# Editing a minibinder against a Rhodanobacter response regulator

The target was a DNA-binding NarL/FixJ family response regulator from an unclassified Rhodanobacter, possibly just one domain of it.

Target sequence: MDAPLKALFIDRDPTLSAAVADSLAGLKNIALLQAGSFALAESHLDQGNLDVLIIDIRVRRTGTGADFIARFAELHPHAGIVLVSADPKYYTHYYPPYSVCLQKPYGVDDLVDAIVSAIDRAPRA

Starting 73-residue binder: SESRLRRLLRALARHANEARREGRSKEEGAEAFVRSLAPGDYQVALDFISGVLGRAYRRAARLLRRLKREAAQ

In silico complex, binder last:
């Protein structure tokens, strides 16, 4: 039996996070790890075999998401990256060029399409 | 090496992109992906398509179920 894709989902919105978890619960081949903050997400960075990051980049005064994403890309160089934002085009040149943008609001079909695209665009081994 | 599921997802993405470039629907792309599968991959692909792509890809899922059934004969 194949190991599931491990997806790390970072969004501070607990309602959206619960909805995403419910929507993906029917998928037999995706294991979802969720964090509501970058501090909580840090504990997941050192896990092996993460396949995709889905992250709300909610750029504030400091742009702290870029540092997390850079570390993620260093630790998981073959993982896909989905950048979630209301205005994703505003931030795209601060992140790996293979990143996929997902605009809020999104449905589960949009999220899955983004995950598939991000896996495809991720650097190969 | 790349996991089987990642390989299958890349193949789905390639077929979807190819369909888009040809003016075809995403569902036509998913059907082409299904027809490209080796029988050993049918169940993994079915679990993904039926759970994730459900309503949008009903024809591809139906085709895959048929092919899987035929391969089990």
């Amino acid at each position: 039996m194949d190991a599931p894709l491990k997806a790390l989902f970072i969004d501070r919105d607990p309602t959206l996070s619960a909805a995403v978890a419910d929507s993906l619960a029917g998928l037999k081949n995706i294991a979802l790890l969720q964090a509501g903050s970058f501090a909580l997400a840090e504990s997941h960075l050192d896990q092996g075999n993460l396949d995709v990051l889905i992250i709300d980049i909610r750029v504030r005064r400091t742009g702290t998401g870029a540092d997390f994403i850079a570390r993620f890309a260093e630790l998981h160089p073959h993982a896909g990256i989905v950048l979630v934002s209301a205005d994703p085009k505003y931030y795209t040149h601060y992140y790996p060029p293979y990143s996929v943008c997902l605009q809020k609001p999104y449905g589960v079909d949009d999220l899955v399409d983004a995950i598939v695209s991000a896996i495809d665009r991720a650097p190969r081994a | 090496s790349e996991s089987r599921l990642r390989r299958l997802l890349r193949a789905l993405a390639r077929h979807a992109n190819e369909a888009r470039r040809e003016g075809r629907s995403k569902e036509e792309g998913a059907e082409a992906f299904v027809r490209s599968l080796a029988p050993g991959d049918y169940q993994v692909a079915l679990d993904f398509i039926s759970g994730v792509l459900g309503r949008a890809y009903r024809r591809a899922a139906r085709l895959l179920r048929r092919l899987k059934r035929e391969a089990a004969q």

The site combined hydrophobic target residues (L5, L27, I30, V112, V116, I119) with acidic ones (D2, D51, D113, D120). All structures and outcomes here were computed, not measured.

Each step edited the best design so far, called the reference, and was compared with it. Residues belong to the binder unless marked as the target's.

## Step 1: G54->S

G54->S likely favored complex formation, and by a large margin. The loop glycine had no stable target contact, whereas serine hydrogen-bonded to target D109. A small hydroxyl suits an exposed carboxylate and plausibly anchored the loop. Although R4 lost its packing against target D2, this design became the reference.

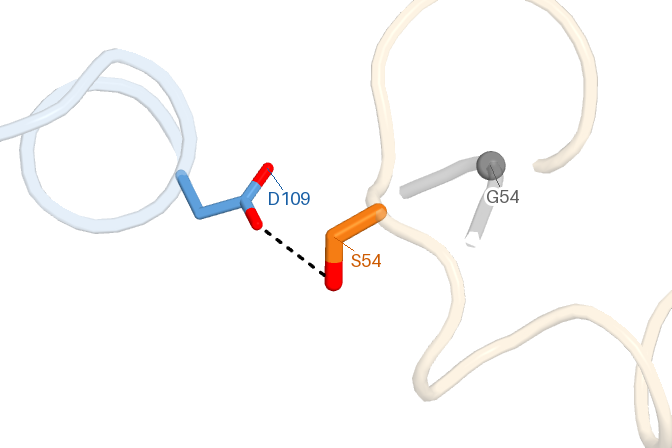
G54->S beside target D109, with the old side chain gray, the new one orange and target residues blue. These views use one predicted model apiece and draw its polar contacts as dashes; the description keeps to bonds found in a majority of the models.

## Step 2: R4->T + A16->Q

R4->T + A16->Q was predicted to far outperform the reference. In helix 1, R4's salt bridge to target D2 gave way to threonine hydrogen bonds, one involving backbone. Position 16 had no lasting contact before or after, while V44 gained a backbone hydrogen bond to target N29. Threonine looked the likelier contributor, but neither edit was tested alone. Both were carried forward.

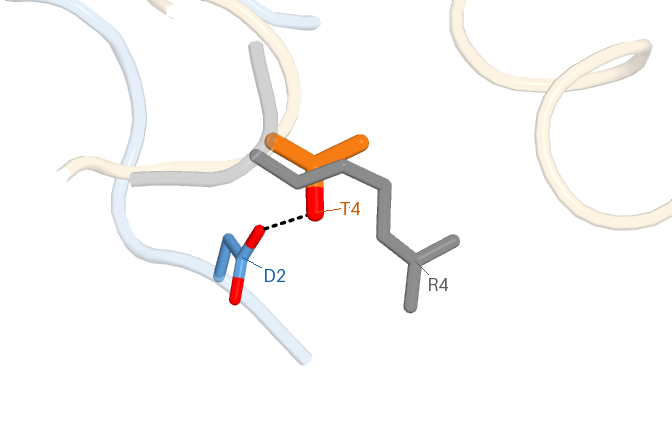
R4->T beside target D2.

## Step 3: R6->N

Swapping in R6->N left a much weaker predicted binder. From helix 1, arginine had formed a salt bridge with target D51, hydrogen-bonded to the backbone of target D51 and H78, and rested against target I119. With asparagine, the complex could not be modelled reliably. A short, neutral amide probably lacked the reach and charge for that network, and R6 stayed.

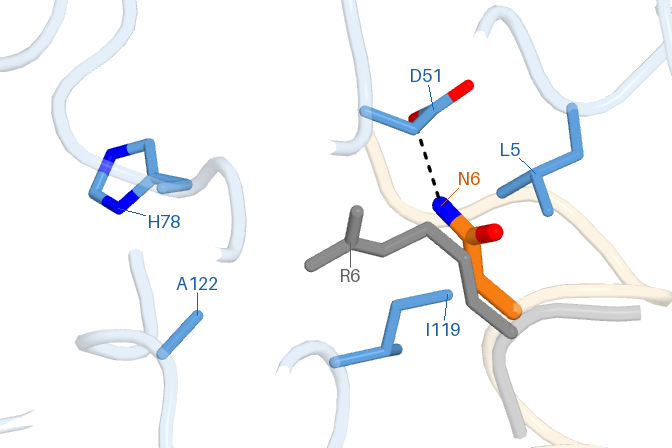
R6->N with target L5, D51, H78, I119 and A122.

## Step 4: L12->E

L12->E likely disfavored complex formation strongly. The helix 1 leucine had sat against target V116, and the glutamate variant yielded no trustworthy binding arrangement. Burying a carboxylate against a hydrophobic patch is costly, particularly on an acidic surface, which may explain the result. The edit was dropped.

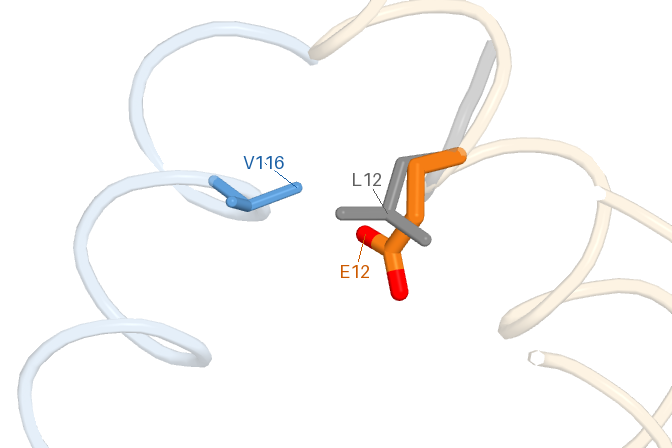
L12->E beside target V116.

## Step 5: R10->E

R10->E fell far below the reference in the prediction. This helix 1 arginine had hydrogen-bonded to the backbone of target I119 and D120, despite lying near the positive target R124. Glutamate made a salt bridge with target R124 and still touched target I119, but lost those hydrogen bonds. R6's bond to the target D51 backbone also disappeared. The backbone bonds apparently mattered more than matching charges, and R10 was retained.

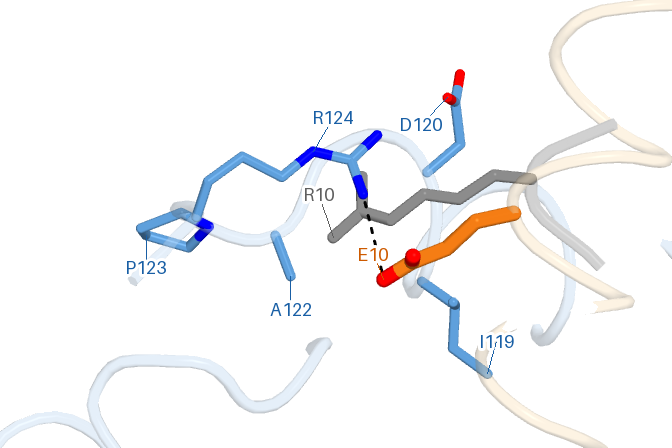
R10->E with target I119, D120, A122, P123 and R124.

## Step 6: L53->P

With L53->P swapped in, the design was expected to bind more strongly. The loop leucine had only grazed target D22, S23 and V108, while proline settled against target V108. Its compact nonpolar ring suited that valine and may also have stiffened the loop next to S54. This became the reference.

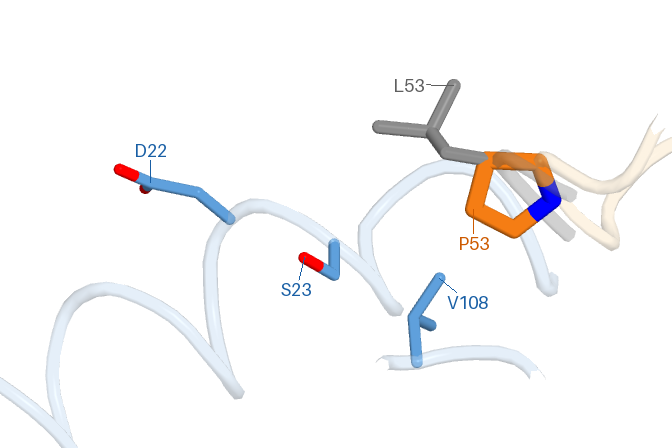
L53->P with target D22, S23 and V108.

## Step 7: L5->M

L5->M likely left complex formation about unchanged. Both side chains reached from helix 1 to target L5 and N29, suggesting that either medium-sized hydrophobe fitted. V44's hydrogen bond to target N29 and F48's contact with target V116 vanished without evident cost. Leucine stayed.

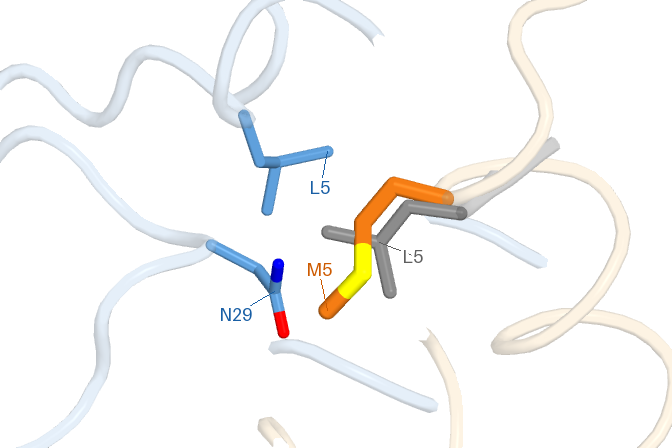
Binder L5->M with target L5 and N29.

## Step 8: Q16->R + S54->G

Q16->R + S54->G roughly matched the reference computationally. Where glutamine had made no consistent contact, arginine formed a salt bridge with target D113, hydrogen-bonded to that residue's backbone and to target S117, and touched target V116. Y57 also gained a hydrogen bond to target D113. Glycine, however, gave up the bond to target D109. Given step 1, a gain at 16 may have offset a loss at 54, though R16 was never tested alone. Neither edit was kept.

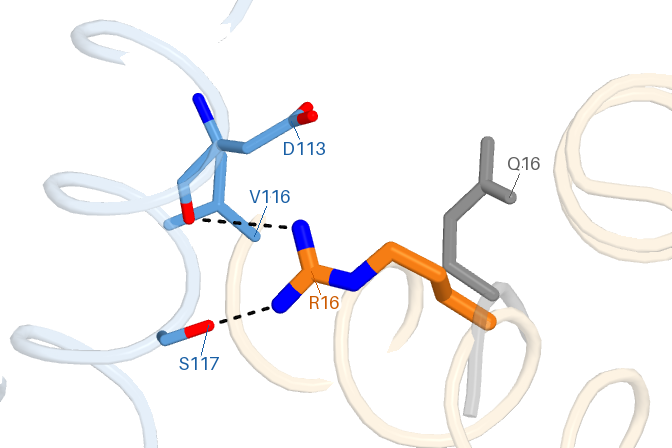
Q16->R with target D113, V116 and S117.

## Step 9: F48->L

Substituting F48->L weakened predicted binding sharply. The helix 3 phenylalanine had spanned target L27, I30 and V116, whereas leucine made only a backbone hydrogen bond to target N29. T4, R6 and R10 each lost a contact too. The broad ring probably filled this hydrophobic patch and helped position helix 1, which the smaller leucine could not do. F48 remained.

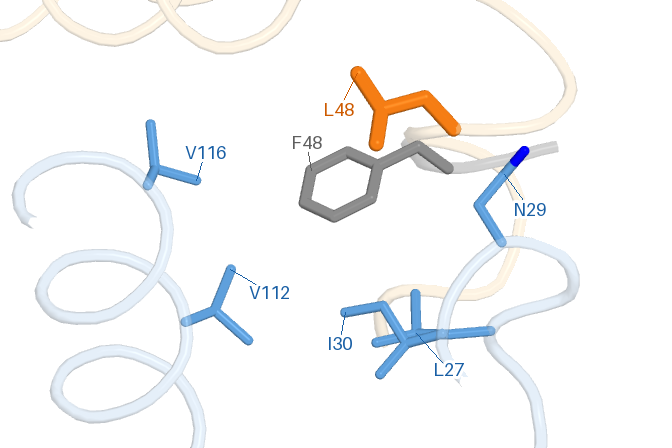
F48->L with target L27, N29, I30, V112 and V116.

## Step 10: R14->Q

R14->Q likely made little difference to complex formation. The helix 1 arginine had sat near the like-charged target R124, and glutamine merely brushed target D120 and R124. Any repulsion at this edge position was apparently minor. The reference stood.

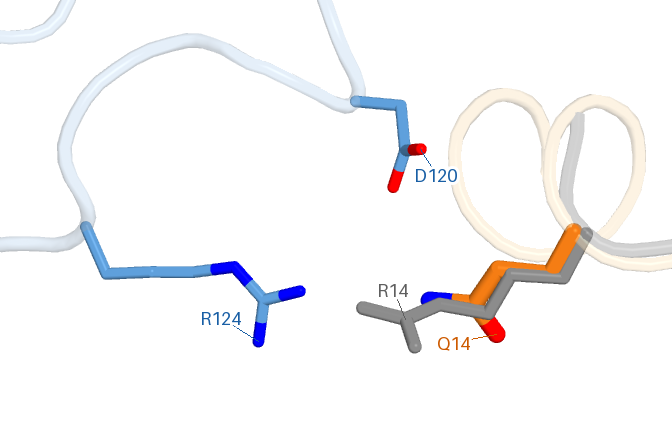
R14->Q with target D120 and R124.

## Step 11: R10->K + P53->F

R10->K + P53->F was predicted to underperform the reference by a wide margin. Lysine still touched target I119 but lost arginine's hydrogen bonds to the backbone of target I119, D120 and A122. In the loop, phenylalanine contacted target V112 instead of target V108. As in step 5, losing arginine's multiple donors was a plausible cause, but the bulkier loop residue could also have been responsible. Both edits were discarded.

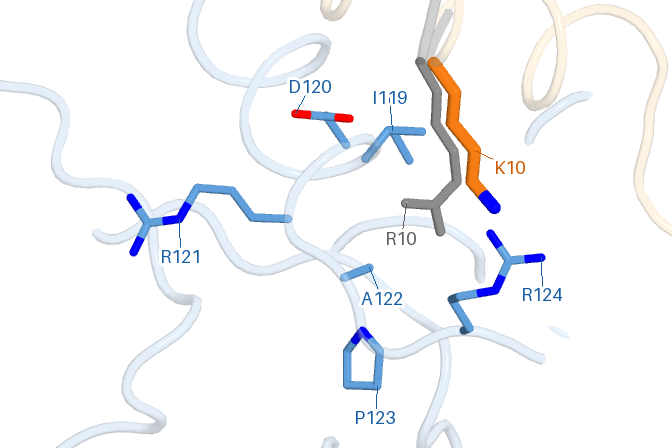
R10->K with target I119, D120, A122 and R124.

## Step 12: S3->T

Swapping in S3->T left an about equally good predicted binder. Both residues, in the loop before helix 1, hardly reached target D2, so the extra methyl presumably had little to act on. Serine stayed.

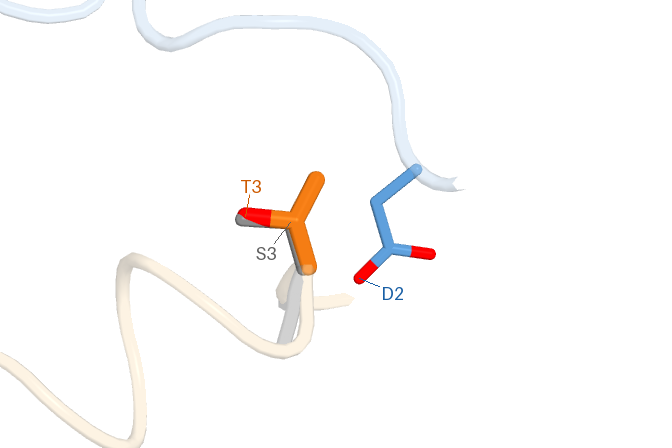
S3->T beside target D2.

## Step 13: S3->K + A13->W

S3->K + A13->W likely disfavored complex formation heavily. S3 had only skimmed target D2, while A13 in helix 1 had nestled against target D120. The variant gave no dependable model of the complex. Tryptophan crowding that close approach seemed the likelier problem, although lysine could not be ruled out. Neither was carried forward.

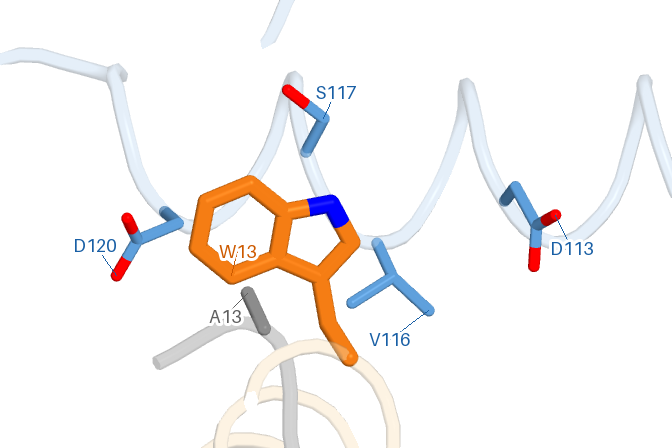
A13->W with target D113, V116, S117 and D120.

## Step 14: T4->R + G51->S

T4->R + G51->S trailed the reference in the prediction. Arginine traded threonine's hydrogen bonds to target D2 for a salt bridge. In helix 3, serine pressed against target L27, which glycine had scarcely touched, and F48 lost its contact there. The result agreed with step 2 in hinting at a preference for T4, but serine may instead have displaced F48. Both were dropped.

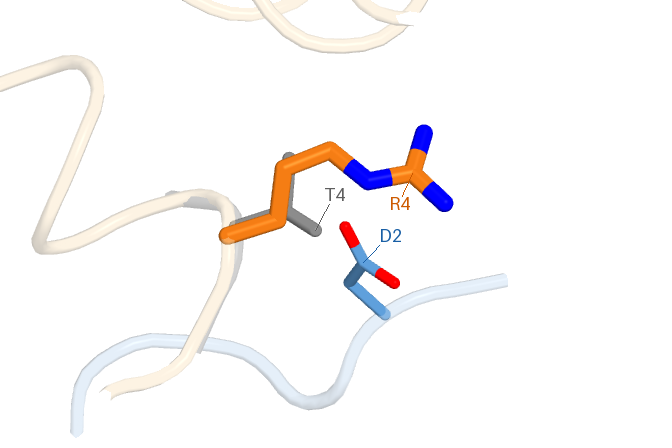
T4->R beside target D2.

## Step 15: A13->M

Putting in A13->M gave a weaker predicted binder. Alanine had contacted only target D120, while methionine also reached target V116 and S117, so the contacts alone did not explain the decline. Together with step 13, it suggested that bulk here kept helix 1 from seating well. Alanine stayed.

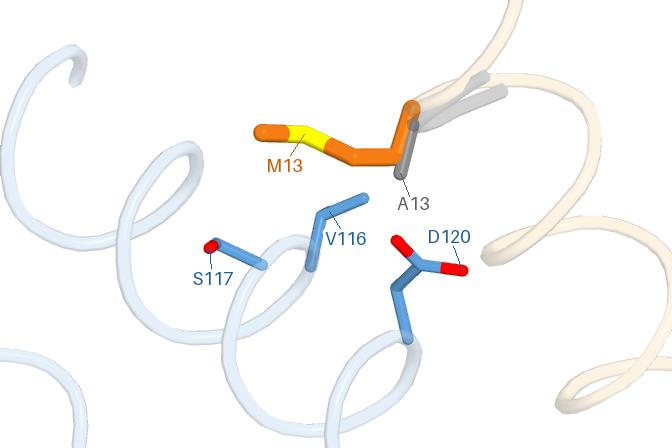
A13->M with target V116, S117 and D120.

## Step 16: V52->A

V52->A likely left complex formation essentially unaffected. The loop valine had leaned on target V112, whereas alanine made only glancing contact with target L27 and V112. P53 picked up a contact with target L24, possibly compensating. The edit was not kept.

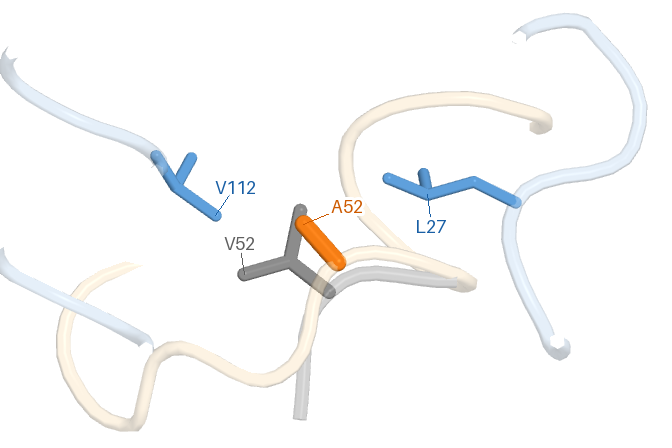
V52->A with target L27 and V112.

## What this target wants from a binder

The best design came from step 6 and carried R4->T + A16->Q + L53->P + G54->S. It was predicted to be far better than the start, with a confidently modelled interface.

Final sequence: SESTLRRLLRALARHQNEARREGRSKEEGAEAFVRSLAPGDYQVALDFISGVPSRAYRRAARLLRRLKREAAQ

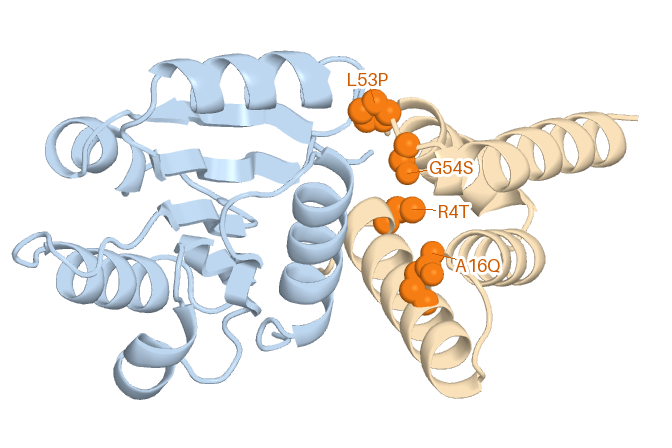
The final complex, with the target pale blue, the binder pale orange and side chains that differ from the start as orange spheres.

The predictions favored two arginines on helix 1: R6 for target D51 and nearby backbone, and R10 for the backbone around target I119 and D120. They also favored a hydrophobic L12 against target V116, an aromatic F48 across target L27, I30 and V116, and a small A13 against target D120. In the loop, they preferred compact P53 on target V108 and the S54 hydroxyl on target D109. T4 and Q16 were supported only as a pair, while positions 3, 5, 14 and 52 tolerated the modest changes tried.

The predictions argued against shortening R6, shrinking F48, enlarging A13 or placing an acid at 12. They also disfavored giving up R10's backbone hydrogen bonds, even in exchange for a new salt bridge.